The target was ribosome-binding factor A from Mycoplasmatota, or possibly one domain of it.

Target sequence: MYNIVMNQISLRKKENQVQHLVASILMHDITNVNIQEPVVMDVKLSSDLSYLKVFVTLSGNEQKGIIALNNSALYVRKILAKSLDWRKVPEVKFYLDEVTENGSRIDQILREIQNQK

Starting nanobody, numbered sequentially along the chain: QVQLVESGGGLVQTGGSLRLSCAASGRTSSLFAMGWFRQAPGKEREFVSSILVKAGFAFYANSVKGRFTISRDNAKNTVYLQMNSLKAEDTAVYYCAAISEIYGPFPSPSVYAYWGQGTQVTVSS

A model of the two together, with the target as the first chain:
Amino acid sequence: MYNIVMNQISLRKKENQVQHLVASILMHDITNVNIQEPVVMDVKLSSDLSYLKVFVTLSGNEQKGIIALNNSALYVRKILAKSLDWRKVPEVKFYLDEVTENGSRIDQILREIQNQK
Amino acid sequence: QVQLVESGGGLVQTGGSLRLSCAASGRTSSLFAMGWFRQAPGKEREFVSSILVKAGFAFYANSVKGRFTISRDNAKNTVYLQMNSLKAEDTAVYYCAAISEIYGPFPSPSVYAYWGQGTQVTVSS
Repeated sequence: MYNIVMNQISLRKKENQVQHLVASILMHDITNVNIQEPVVMDVKLSSDLSYLKVFVTLSGNEQKGIIALNNSALYVRKILAKSLDWRKVPEVKFYLDEVTENGSRIDQILREIQNQK
Repeated sequence: QVQLVESGGGLVQTGGSLRLSCAASGRTSSLFAMGWFRQAPGKEREFVSSILVKAGFAFYANSVKGRFTISRDNAKNTVYLQMNSLKAEDTAVYYCAAISEIYGPFPSPSVYAYWGQGTQVTVSS
């Protein structure tokens, strides 16, 4: 119990750090016509630091916008790799954060907790 | 412990240019980002620009985007703010600031752990 609580606190600190960094990167110069007003709503960082899921809202053009965001994922990862002093730099993937999609995302999070033991 | 020293402020005419410098000393290897805030008389400090020390990625307030450029010299632990097309509303004390840990949004002054003493910029017509 103690080690699980401490690992969750450490992971949440890293999630908060990377959420603010990614949000700032998206606000400043992702200049693609298909990406309209991206707002980072939440992130999920895997416990082994391999994957970063970034949940965003877009003001329009959501299907083309999310594709265009993911085409920028390697660029975002490059900035993270240079900026963060982590043992591992995660692969980045962007997801739409909608009410019905949030239900699906919550279910996915529950499965991940179960699989981590 | 990090110390920040600004320089390059002064009096300049509208439409003119000025370059501010901020030299960091001390435990600078712990710095994540460096940037600039400004404060006009009777106003709150406002974000101007910030740059990630290692990645070199820059952030700008909308009011200065396209006119100001932040850059850094890795060898000297110094950041610069090139201010072009200056306007009267750019008149303020400019403060250098630095982040050691990110726990909030970059435009928020509360994220910045270290501050310089400030340098006056005055833009006259």

Nothing was measured in the laboratory, and every structure and outcome below is a computational prediction.

The first step, V111Q in the binder's CDR3, was predicted to be a wash. Neither the small, hydrophobic valine nor the longer, polar glutamine kept up any contact with the target, so the new amide apparently had no partner across the interface. The starting nanobody remained the best design so far.

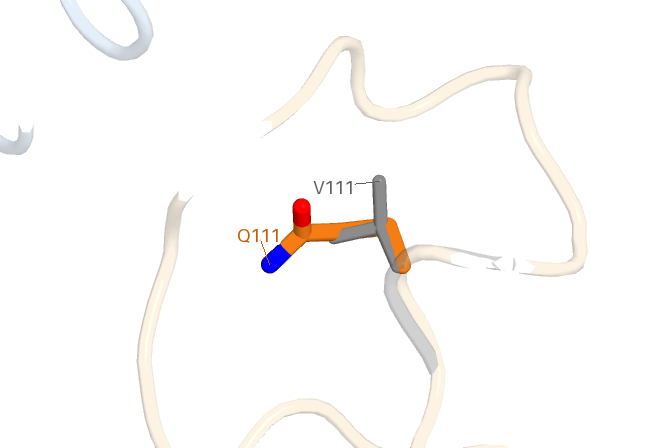
V111Q, with the old binder laid onto the new pose, the old side chain gray and the new one orange; target residues, blue in other close-ups, are too distant to be drawn. Dashes in these pictures mark polar contacts in a single prediction; the description keeps to bonds found in a majority of the models.

In models of the complex, the CDR3 variant F106L bound more favorably than the starting design. The phenylalanine had only grazed target L21 and S24, whereas the leucine settled against S24. Contact with target I25 also passed from binder F57 to F59. A smaller, branched side chain may have fitted this helical surface more easily than a rigid ring. The change was kept.

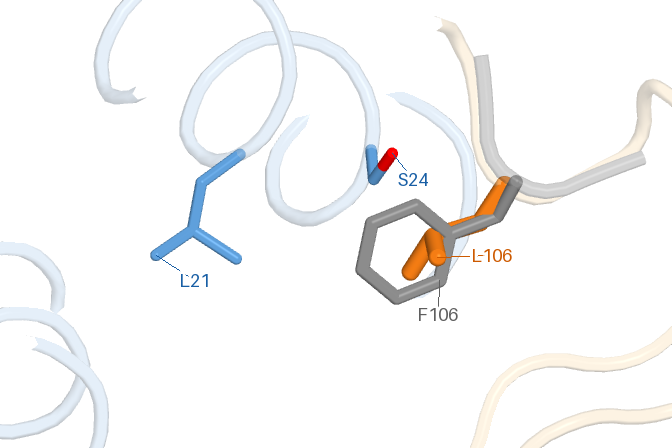
F106L, shown with target residues L21 and S24.

For A55I, in CDR2, the predicted outcome was a large loss of affinity. The alanine had rested against target K82, but with isoleucine the binder could no longer be placed reliably on the target. One plausible reading is that the site had room for a methyl group and little more. Alanine was retained.

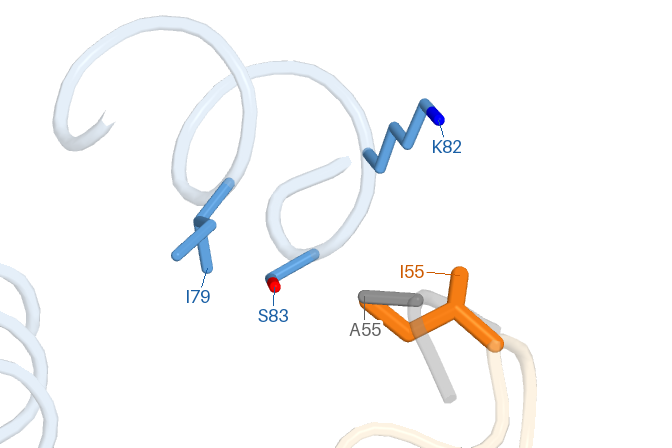
A55I, shown with target residues I79, K82 and S83.

F57L, also in CDR2, was judged a likely improvement. The phenylalanine had lain against target Y75 and I79, and the leucine instead met I25 and D29. Elsewhere, binder L52 and I102 lost contact with target L21, and binder F59 with target I25. Leucine may have suited the local shape better while remaining hydrophobic, although this mixed exchange of contacts did not clearly explain the gain. L57 was carried forward alongside L106.

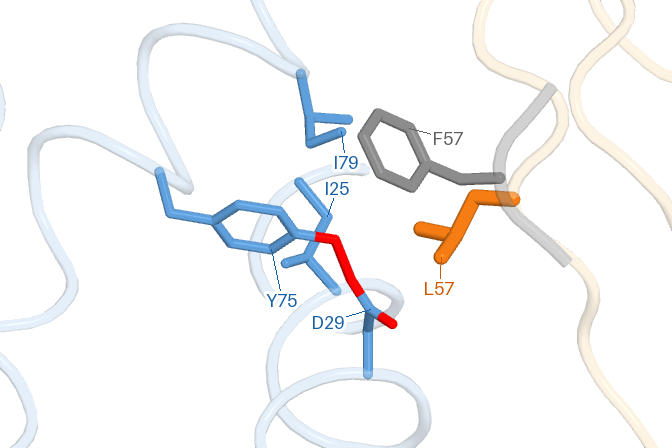
F57L, shown with target residues I25, D29, Y75 and I79.

When modelled with the target, the CDR3 variant P105E bound less favorably than the best design so far. The proline had sat against target H20, while the glutamate only brushed H20, A23, S24 and M27. Binder Y103 also lost its contact with target Q17. Proline restricts the backbone, and replacing it with a flexible, charged residue may have loosened the loop without supplying a firm contact in return. The change was dropped.

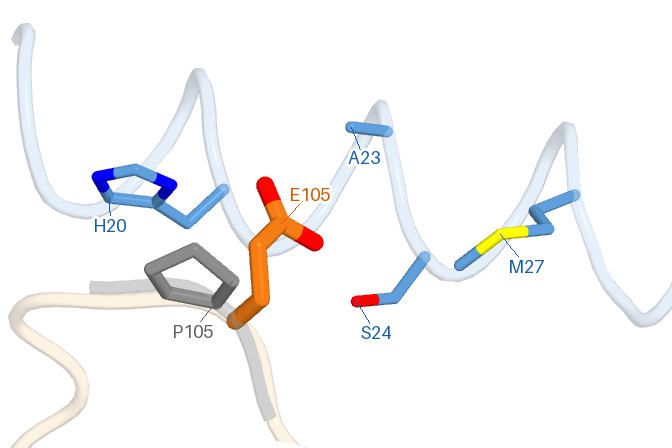
P105E, shown with target residues H20, A23, S24 and M27.

The prediction for the neighboring change, G104N, was a steep fall in affinity. The glycine had made only glancing contact with target H20, yet the asparagine variant yielded no dependable arrangement of the complex. Glycine can adopt backbone angles and fit spaces that other residues cannot, and either property could have mattered at this point in CDR3. It was left in place.

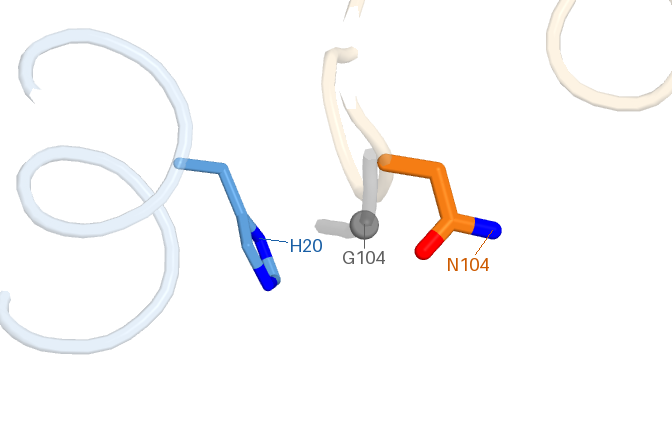
G104N, shown with target residue H20.

G104Q, at the same position, was predicted to be a major setback. Where glycine had allowed a light touch on target H20, glutamine left the binder's placement uncertain. Setting the amide one carbon farther from the backbone thus offered no rescue, which suggested that the difficulty lay in adding bulk or in giving up glycine's flexibility. G104 again stayed.

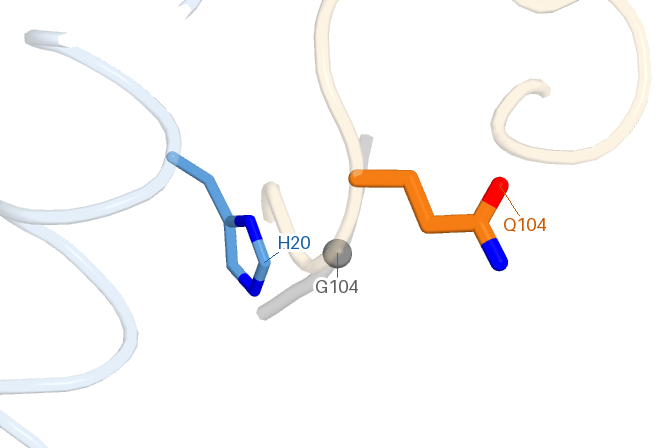
G104Q, shown with target residue H20.

In the computed complex, the CDR3 variant P107D bound more favorably than the best design so far. The proline had made no lasting contact, whereas the aspartate just reached target M27 and H28. Binder L52 and I102 also regained their contacts with target L21. A carboxylate is a reasonable polar partner for histidine, so the benefit may have come from the approach to H28, from a better seating of the loop, or from both. D107 joined L57 and L106.

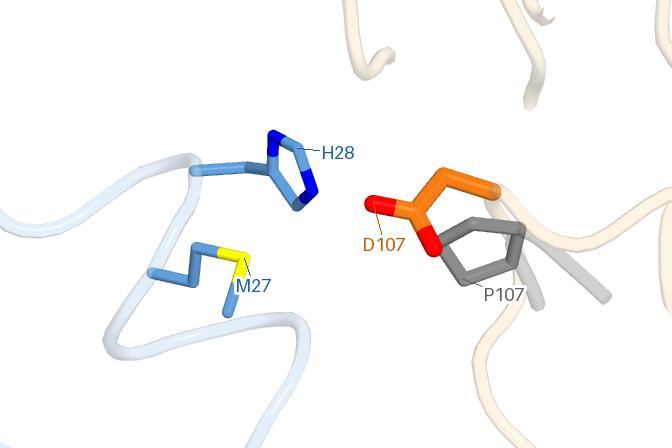
P107D, shown with target residues M27 and H28.

For P105I, the predicted result was a loss of affinity. The proline by now only skimmed target H20, and the isoleucine pressed against A23 and M27. Framework residue F47 of the binder gained contact with target H28, and binder L106 formed a backbone hydrogen bond to target S24. However, binder A55 parted from target I79, and binder F59 from target S24. These losses in CDR2, or the loss of proline's rigidity, may have outweighed the better local packing. The variant was set aside.

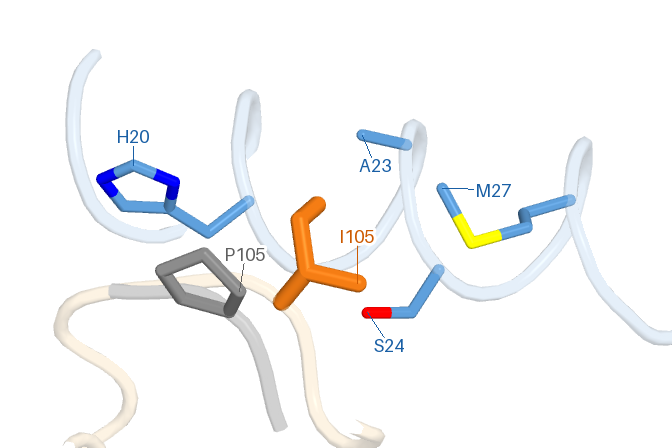
P105I, shown with target residues H20, A23, S24 and M27.

The next step combined I99V, P105I and V111A, all in CDR3, and emerged from the prediction as a likely improvement. In place of proline's faint contact with target H20, I105 lay against A23, S24 and M27, a largely nonpolar patch suited to an aliphatic side chain. Binder F47 again met target H28 and the L106 backbone again bonded to target S24, while binder Y103 lost a backbone hydrogen bond to target H20.

Positions 99 and 111 had no persistent contact with the target before or after. Because P105I alone had fared worse in the same background, trimming one or both of these side chains seemed to matter, perhaps by helping the loop accommodate the isoleucine. Consistent with this, the A55 and F59 contacts survived this time. The roles of I99V and V111A could not be separated, and all three changes were carried forward.

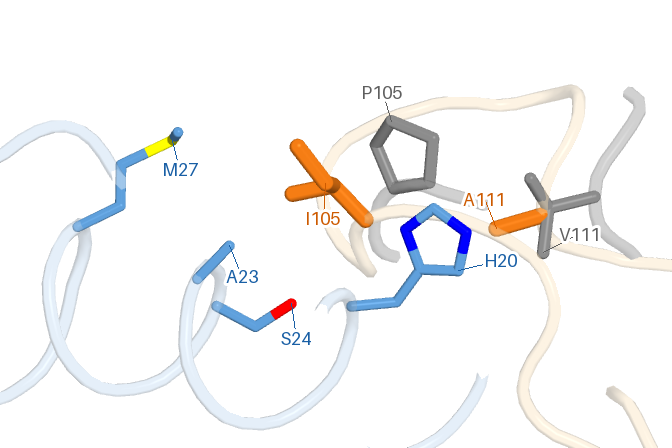
P105I and V111A, shown with target residues H20, A23, S24 and M27.

Modelled against the target, the A55R variant bound far less favorably than the best design so far. The alanine had been tucked against target I79 and K82, and with arginine no credible binding position emerged. Repulsion from K82 may have contributed, but uncharged isoleucine had also fared badly here, so crowding was the simpler inference. The change was rejected.

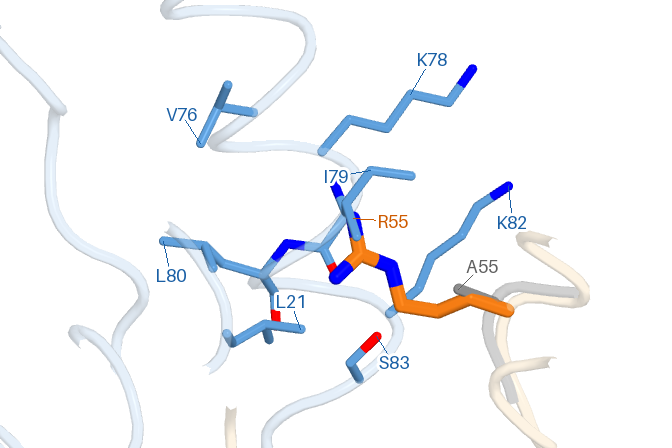
A55R laid onto the earlier design's pose, with target residues L21, V76, K78, I79, L80, K82 and S83.

For F59R, I102G and D107E together, the predicted outcome was a large loss of affinity. In CDR2, F59 had contacted target S24 and H28. In CDR3, I102 had covered target Q17, H20 and L21, and D107 had come to lie against target H28 and hydrogen-bond to it. The variant's structure was too uncertain for new contacts to be read. Exchanging a ring for a positive charge, removing a hydrophobic side chain and lengthening an acid could each have done harm, and none could be singled out. All three were discarded.

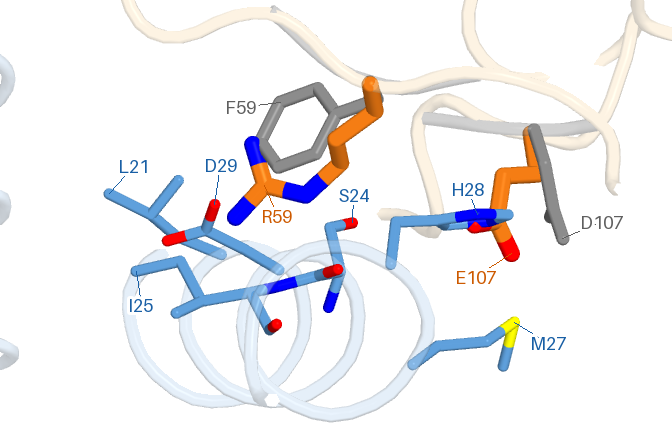
F59R and D107E laid onto the earlier design's pose, with target residues L21, S24, I25, M27, H28 and D29.

L57G was judged a likely setback. The leucine at this stage contacted target D29 and I79, whereas the glycine held on to neither. Binder F59 picked up a contact with D29, but this apparently did not compensate. Taken with the earlier F57L result, the step suggested that position 57 was best served by a hydrophobic side chain of intermediate size. Leucine was retained.

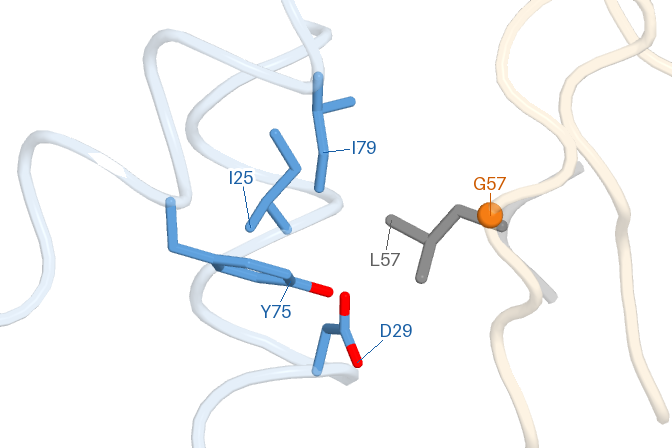
L57G, shown with target residues I25, D29, Y75 and I79.

In models of the complex, a variant carrying L57G, I102G and G104A bound much less favorably than the best design so far. It removed the leucine that met target D29 and I79 and the isoleucine that spanned target Q17, H20 and L21, and it added a methyl group where glycine had passed close to H20. No trustworthy placement of the binder resulted. Since L57G alone had been less damaging, one or both CDR3 changes probably added to the loss, though neither was tested alone. The variant was not adopted.

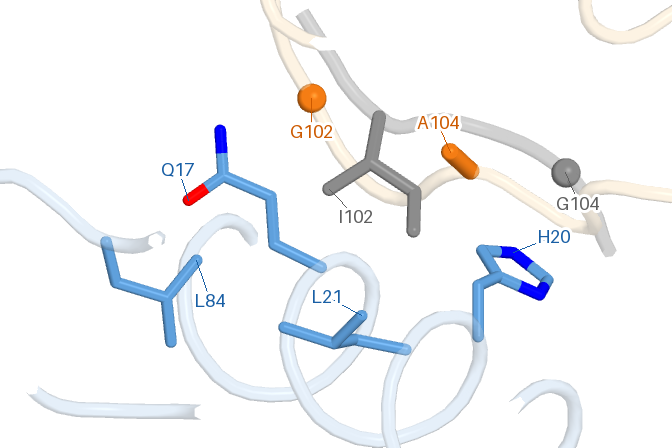
I102G and G104A laid onto the earlier design's pose, with target residues Q17, H20, L21 and L84.

For F32T, in CDR1, the prediction was a severe loss of affinity. The phenylalanine had bridged target L21 and S83, while the threonine only grazed S83. The effect extended into CDR3, where binder E101 lost its salt bridge to target K13 and binder I102 lost contact with target Q17 and H20. The large ring may therefore have both covered a hydrophobic spot and supported the adjacent loop, which a short, polar side chain could not do. F32 was kept.

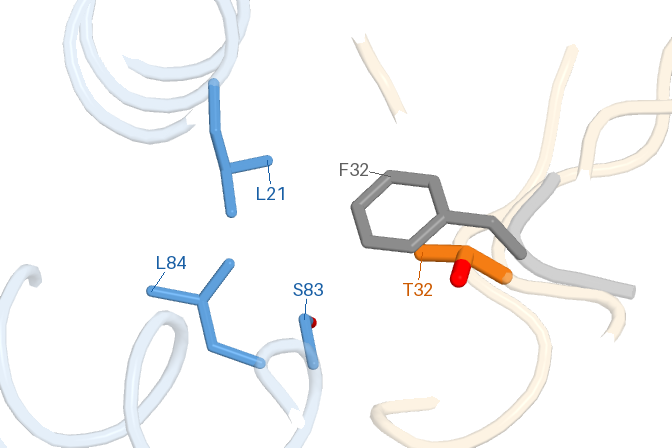
F32T, shown with target residues L21, S83 and L84.

The best design overall was the one reached in the tenth step, carrying F57L, I99V, P105I, F106L, P107D and V111A. It was predicted to bind far better than the starting nanobody, and its interface was modelled with confidence.

Final sequence: QVQLVESGGGLVQTGGSLRLSCAASGRTSSLFAMGWFRQAPGKEREFVSSILVKAGLAFYANSVKGRFTISRDNAKNTVYLQMNSLKAEDTAVYYCAAVSEIYGILDSPSAYAYWGQGTQVTVSS

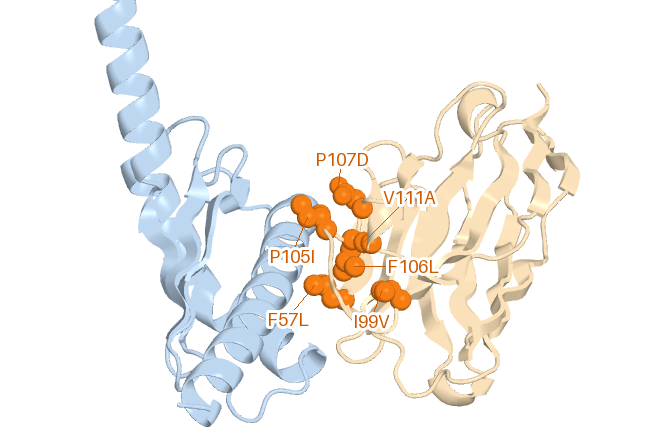
The whole final complex, with the target pale blue, the binder pale orange and the side chains that differ from the start as orange spheres.

Taken together, the predictions favored a mostly hydrophobic binder surface laid across the target's helices. Aromatic F32, together with aliphatic L52 and I102, gathered around target L21, and a small A55 fitted against target I79 and K82. Leucine was preferred to phenylalanine both at position 57, beside target D29 and I79, and at position 106, beside target S24. I105 covered target A23, S24 and M27, but was favored only when accompanied by smaller residues at 99 and 111. Two acidic side chains supplied polar contacts: E101 paired with target K13, and D107 hydrogen-bonded to target H28, which the binder's F47 and F59 rings also met. Of all these, F47, L52, F59, E101 and I102 were never changed alone, so the case for them rested mainly on their modelled contacts.

The predictions disfavored bulky residues at binder position 55, every replacement tried for G104, threonine in place of the ring at 32, glycine at 57, and glutamate or isoleucine introduced alone at 105. They pointed to a binder that keeps its smallest residues where space appears tight and fills the rest of the interface with nonpolar side chains of matching size.